# A minibinder at the surface of a cupin domain

The target was a cupin type-2 domain-containing protein from Cytophagales.

Target sequence: MQRSKGLNRLLLAFLLTLTHIFVSAQVKDARSPSTSIFPKGQLAPASNFTGKAWVHPLIPADSVFNIPVSSVTFEPGARTYWHSHGGGQGIIAIDGVGYYQEKGKPIQVLRKGDAVKCPPGTPHWHGASPETGFVQMAVTPNHANGRVKWLQPVTAAEYTNTK

Starting binder: SLEEERDRLRREADALIEEARALLAANGDDGPISEADRRRMERKVQRLKDLVQRIEVYKKKAGDAYSESMIILSMLLDGIEQLIEDAERRLRQ

The two are predicted to dock like this:
């Protein structure tokens, strides 16, 4: 009776079919090409940014939810000044190529899906690479108890010191 | 319009922040401040305080319907309040 061999072939064909369906489902579930999944929002203040960036609120803070979330869109070459958050900050890369640097550490390159956590009170900056824009989420816990402290601009020398 | 008023406040804030930062930078973190620069710093502080008041009035007028305007103005207020604190500290020296 050849049922065990037939069952193994059916299982193999089924597994191969599931693999093809899985791959097709991932392709079908991909969103249409878009440069942003969030509205761009308002032009960021020139006083705290080099180049152009936009900020859009995603989850506003209130007395209970002390973790505002926003999206920030940078043009190529645009970046924040050096700054710190009293409660720290999470940065999640959504699209493009970003730079992130903590004082005293080398620049980290951020690509889609990367995330960094800036410790409380640590001076840092973030922005787009010179060639490609950058879209990120900013998650700012405990913001009501830890004001943003804006520092100096990121110089061209600092910005290009990736090597 | 509320949008025009927001844009005016933003431009004024950016300009005044730049001016105040330059004056503070020219005088360092401590040490003597010339009489002329002391008076200039006092005037910048007063203009910054007036601008805070105008932004707060705008925020009450605009309400929640302008949440994107609120995030930009809140970022500006953080910078302005930091400058007032820094300038007043320097003036007390």
């Amino acid at each position: 009776m050849q049922r065990s061999k037939g069952l193994n072939r059916l299982l193999l064909a089924f597994l191969l079919t599931l693999t093809h369906i899985f791959v097709s489902a991932q392709v079908k579930d991909a969103r249409s090409p878009s440069t942003s999944i969030f509205p761009k929002g308002q032009l960021a203040p020139a006083s705290n940014f080099t180049g152009k960036a936009w900020v859009h609120p995603l989850i506003p803070a209130d007395s209970v939810f002390n973790i505002p979330v926003s999206s920030v869109t940078f043009e190529p070459g645009a970046r924040t000044y050096w700054h710190s958050h009293g409660g720290g900050q999470g940065i999640i890369a959504i699209d493009g190529v970003g730079y992130y640097q903590e004082k005293g550490k080398p620049i980290q390159v951020l690509r889609k899906g990367d995330a960094v956590k800036c410790p409380p009170g640590t001076p840092h900056w973030h922005g787009a690479s010179p060639e490609t824009g950058f879209v990120q989420m900013a998650v700012t816990p405990n913001h009501a108890n830890g004001r943003v402290k804006w520092l100096q601009p990121v110089t061209a020398a600092e910005y290009t010191n990736t090597k | 319009s509320l949008e025009e008023e927001r844009d005016r406040l933003r431009r004024e804030a950016d300009a005044l922040i730049e001016e105040a930062r330059a004056l503070l930078a020219a005088n360092g973190d401590d040490g003597p401040i010339s009489e002329a620069d002391r008076r200039r710093m006092e005037r910048k502080v007063q203009r910054l305080k007036d601008l805070v008041q105008r932004i707060e009035v705008y925020k009450k007028k605009a309400g929640d319907a302008y949440s994107e305007s609120m995030i930009i103005l809140s970022m500006l207020l953080d910078g302005i309040e930091q400058l007032i604190e820094d300038a007043e500290r320097r003036l007390r020296q």

Every structure, and every verdict on whether a mutation helped, hurt or preserved binding, came from computation rather than measurement.

## Helix 3 and the target's strands

The first trial combined E68D/E81S in the binder's helix 3. E68 had rested against target Q42, H56 and P57, hydrogen-bonding to H56; E81 had no steady partner. Modeling suggested that the binder retained about the same affinity. D68 kept the hydrogen bond and S81 grazed target R147, so a shorter acid seemed adequate at 68. The starting design remained the current lead.

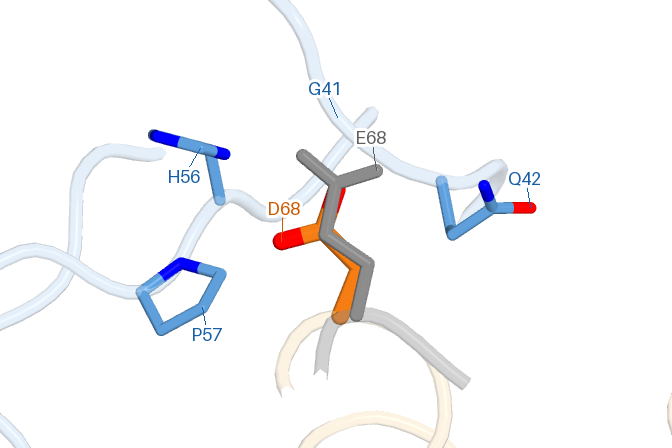
E68D near target Q42, H56 and P57, with the old side chain gray, the new one orange and target residues blue. The close-ups each come from a single predicted structure, whose polar contacts are dashed; the description keeps to bonds found in a majority of the models.

E68S/Q82K changed the same glutamate along with Q82, which had lain against target K149 and hydrogen-bonded to the W150 backbone. So altered, the binder was predicted to bind far less readily. S68 reached only target Q42, while K82 leaned on target W150 and L151. Both original hydrogen bonds were gone, and either loss could have mattered.

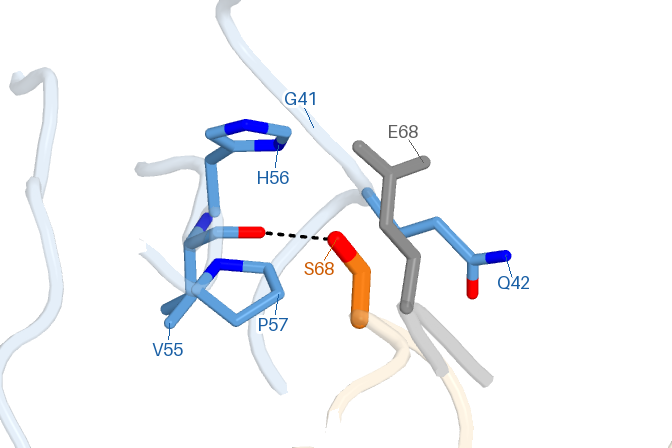
E68S beside target Q42, H56 and P57.

Next came I71V/G79V. I71 had contacted target V55 and P57, whereas G79 only brushed target W150. In predicted binding, the variant was superior to the current lead and replaced it. V71 kept both partners, and V79 settled against W150. Covering the indole with a nonpolar side chain plausibly helped, although neither mutation was tested alone.

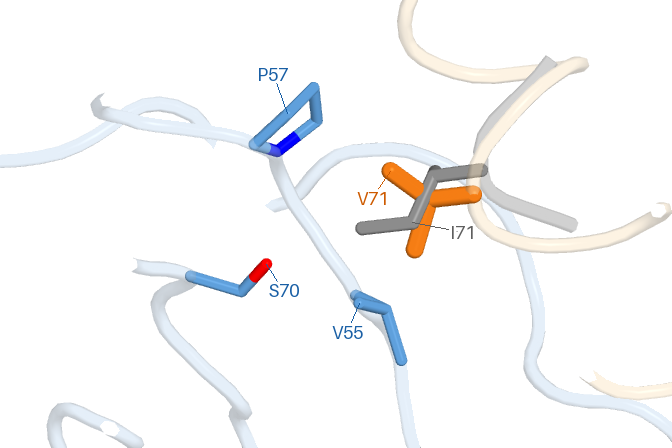
I71V beside target V55 and P57.

M75Q/D78A replaced a methionine lying against target P45, F49 and W150, its backbone hydrogen-bonded to N48, and an aspartate touching target R147. On this prediction, the pair would make binding much weaker. No reliable pose emerged, so the new contacts were unknown. A polar amide may have been ill suited to the methionine's nonpolar surroundings.

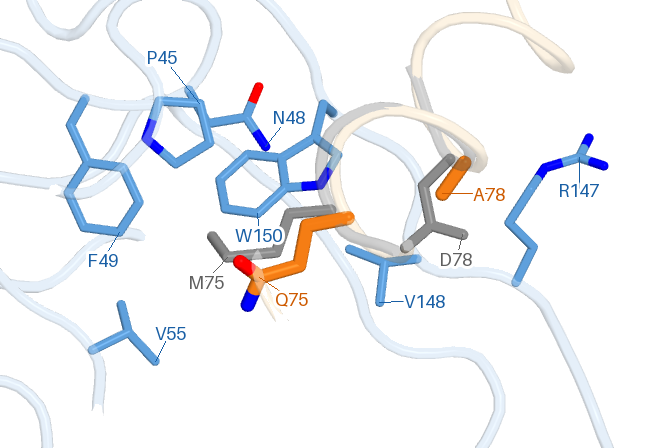
M75Q/D78A laid onto the earlier design's pose, near target P45, F49, R147 and W150.

## Polar contacts and the nonpolar center

In R21A/E85D, the helix 1 arginine had hydrogen-bonded to the backbone of target S47, and the helix 3 glutamate had formed a salt bridge with target R147. The variant's modeled interaction with the target was weakened. D85 kept the bridge, but A21 touched nothing steadily, and binder D14 and I17 lost contacts with S47. A looser hold on that loop was a likely cause.

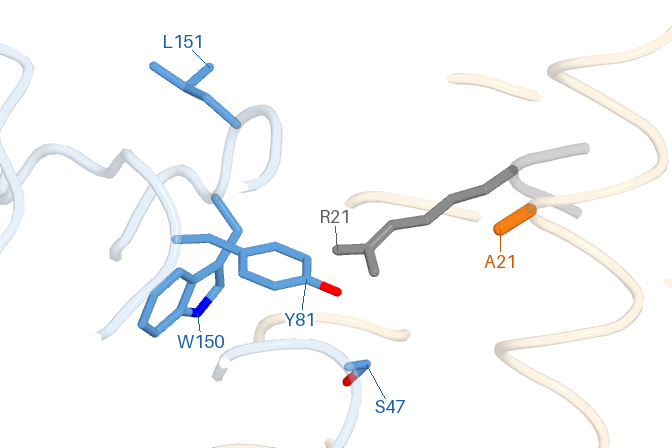
R21A near target S47 and Y81.

E68Y/D78M enlarged two acidic residues: E68, then against target G41, Q42, H56 and P57, and D78, against target R147. Modeling suggested a large loss of affinity. Y68 kept those neighbors but traded the H56 hydrogen bond for one to the Q42 backbone, and M78 shifted to target V148. Added bulk apparently could not replace the acids.

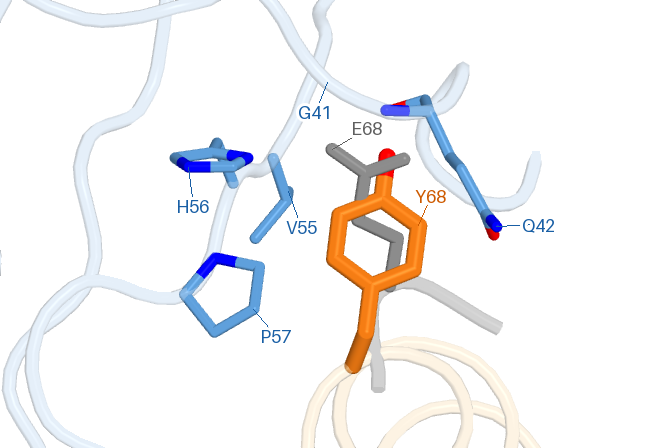
E68Y among target G41, Q42, H56 and P57.

M75Q was then tried alone, again replacing the side chain against target P45, F49 and W150. The binder was now expected to bind less readily. Q75 touched only P45, and the backbone bond to target N48 disappeared. The aromatic rings probably needed a nonpolar partner. The steeper decline of M75Q/D78A suggested that D78 also contributed.

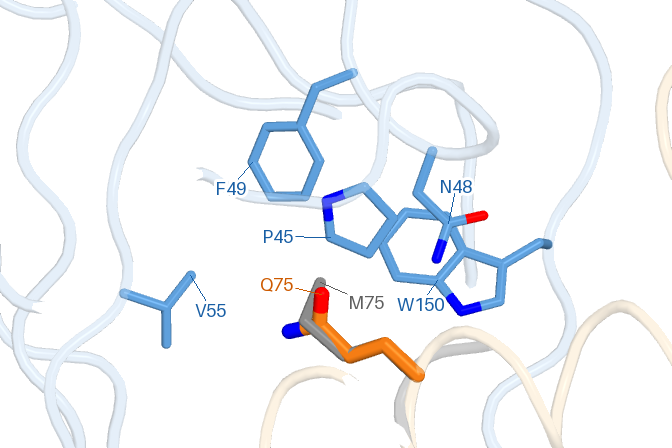
M75Q beside target P45, N48, F49 and W150.

E68V isolated the glutamate that hydrogen-bonded to target H56 and touched G41, Q42 and P57. For target binding, the model rated this variant inferior to the current lead. V68 retained only P57. Valine cannot hydrogen-bond through its side chain, and the result fitted the earlier pattern, in which only aspartate had preserved both the H56 bond and predicted binding.

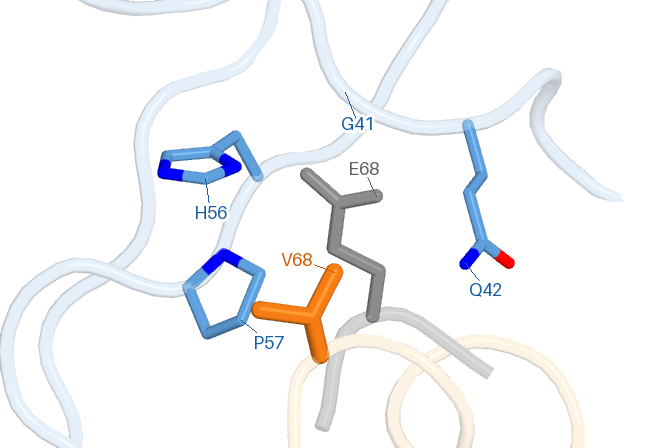
E68V near target Q42, H56 and P57.

## The Q42–S47 loop and its flanks

D14M replaced the helix 1 aspartate that hydrogen-bonded to target S47. On this prediction, binding would be much weaker. M14 merely grazed target A46. A short carboxylate is a good acceptor for a serine hydroxyl, and methionine presumably removed that anchor without finding a nonpolar surface in exchange.

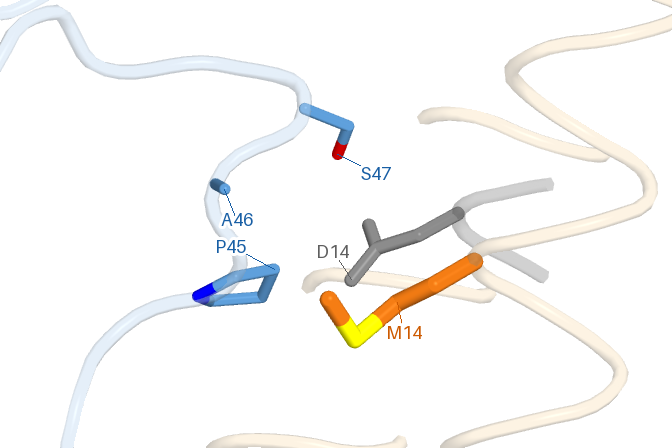
D14M beside target P45, A46 and S47.

R10L/S69R altered an arginine hydrogen-bonded to the backbone of target L43 and a serine in faint contact with target Q42. In this variant, the computed interaction was greatly weakened. L10 found no steady partner, and R69 touched Q42 just as faintly. A hydrogen bond had seemingly been given up for nothing, though the added arginine may also have been costly.

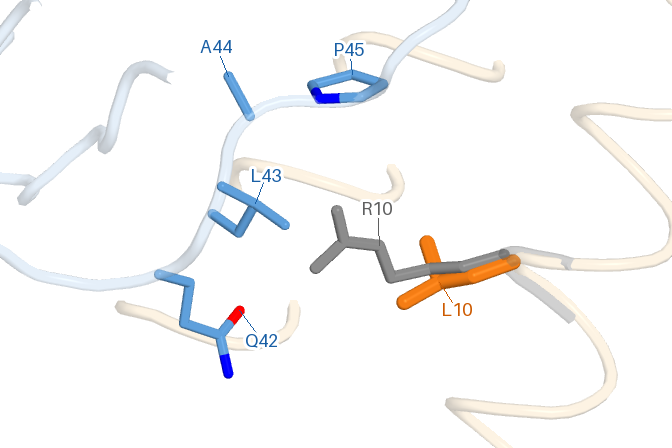
R10L near target Q42, L43 and P45.

S67V/I72V changed a serine that skimmed target P57 and an isoleucine against target Q42, P45 and V55. Modeling suggested that the binder gained affinity, and this variant became the current lead. V67 nestled against target P57 and P60, while V72 kept Q42 and P45. Proline rings offer nonpolar faces, making the new contact at 67 a plausible, though unisolated, source of the gain.

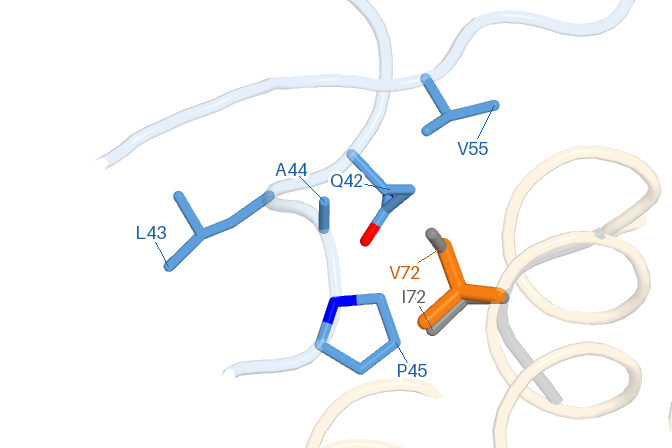
I72V among target Q42, P45 and V55.

R10K/L76R revisited the arginine bonded to the target L43 backbone, together with a leucine resting on target P45. With both mutations, the binder was predicted to bind less readily. K10 hydrogen-bonded to target Q42 instead, R76 stayed on P45, and the bonds from binder D14 and M75 to target S47 and N48 vanished. A charge beside the proline may have unsettled the loop.

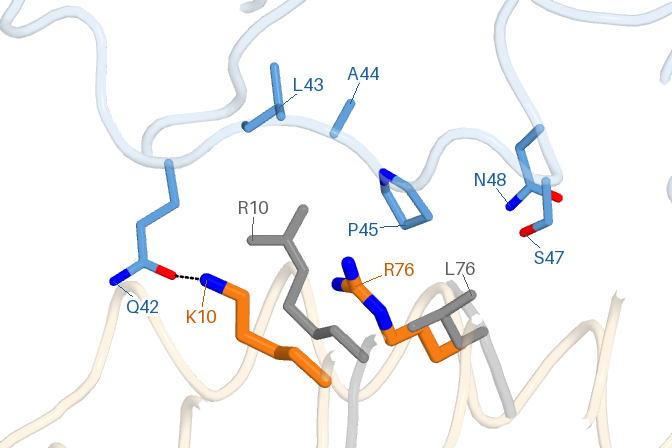
R10K/L76R around target Q42, L43, P45 and N48.

I17L/E85D made two conservative substitutions, at an isoleucine against target S47 and the glutamate paired with target R147. In predicted binding, the variant was far inferior to the current lead. L17 scarcely reached S47, binder D14 lost its bond to that serine, and D85 had no steady contact. Because aspartate had kept the salt bridge earlier, its shorter reach seemed marginal rather than prohibitive.

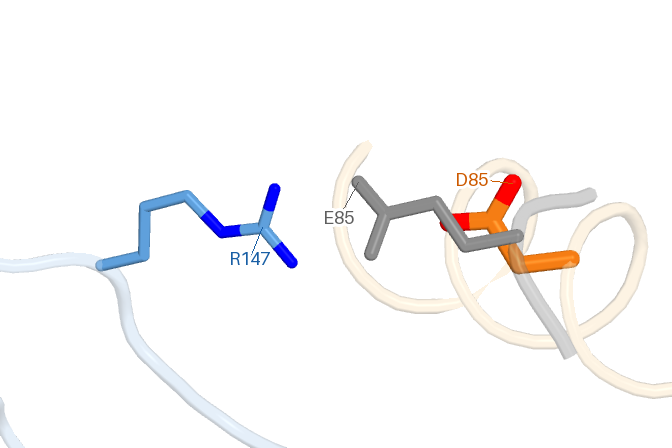
E85D near target R147.

R10M, on its own, removed the arginine's hydrogen bond to the target L43 backbone. On this prediction, binding would be stronger, and the variant became the current lead. M10 lay against target P45, binder D14 regained contact with target A46, and binder E81 formed a salt bridge with target R147. The long, flexible methionine probably reached a nonpolar surface that leucine had missed.

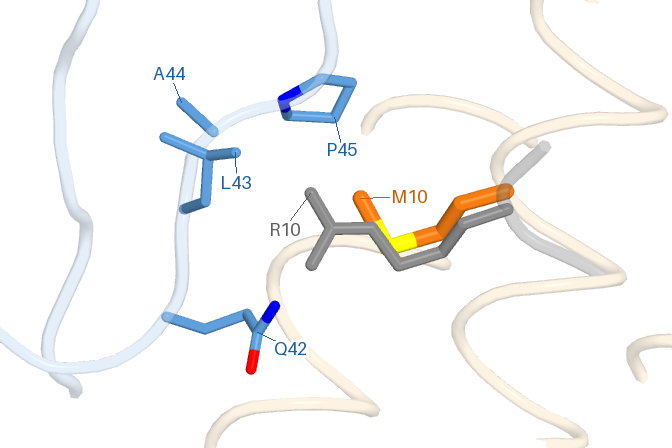
R10M beside target Q42, L43 and P45.

E68H/M75R replaced both the hydrogen-bond partner of target H56 and the methionine now touching target P45, F49 and V55. The modeled interaction was much weakened, and no dependable pose was found. Losing the acid and placing a charge among nonpolar residues could each have contributed, but there were no trustworthy contacts to check.

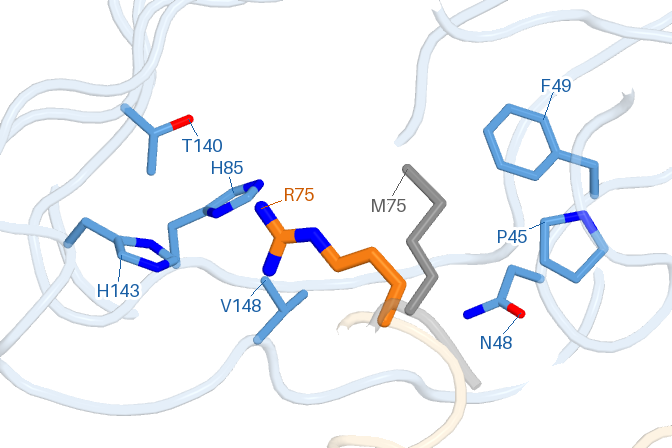
M75R laid onto the earlier design's pose, near target P45, N48 and F49.

M10E/V72T changed two residues that touched target P45, with V72 also contacting target Q42. Modeling suggested that the binder lost much of its affinity. E10 left the proline and only grazed Q42; T72 stayed on P45 and hydrogen-bonded to the target L43 backbone. That bond apparently did not repay the loss of nonpolar cover on the proline.

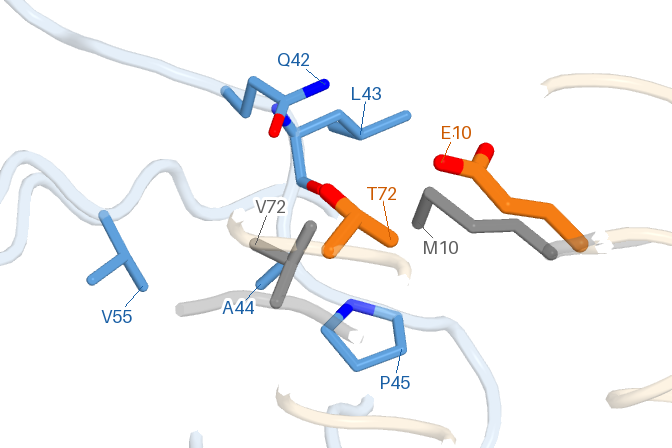
M10E/V72T around target Q42, L43 and P45.

## What the target asks of a binder

The best design carried R10M/S67V/I71V/I72V/G79V. It had a confidently modeled interface and was predicted to bind far better than the starting design.

Final binder: SLEEERDRLMREADALIEEARALLAANGDDGPISEADRRRMERKVQRLKDLVQRIEVYKKKAGDAYVESMVVLSMLLDVIEQLIEDAERRLRQ

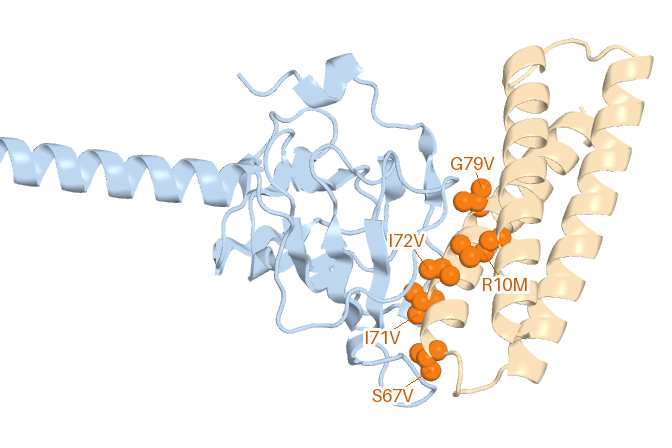
The final complex, with the target pale blue, the binder pale orange and side chains differing from the start as orange spheres.

The predictions favored nonpolar cover for the target's prolines and aromatic rings. Binder M10, V72, M75 and L76 surrounded target P45, with M75 also reaching F49 and V55. Valines at binder positions 67 and 71 met target P57, and another at 79 met W150, although these arrived in paired mutations.

Around that center, the predictions favored specific polar partners: an acid at binder 68 for target H56, and aspartate at 14 for target S47, supported by binder I17 and R21. With less direct evidence, they also favored binder Q82 at the target W150 backbone and acids at 78, 81 and 85 near target R147.

The changes to avoid, by these predictions, were polar or charged replacements around target P45 and F49, and loss of the hydrogen bonds to H56 and S47. Nonpolar character alone seemed insufficient: the side chain also had to reach a nonpolar surface.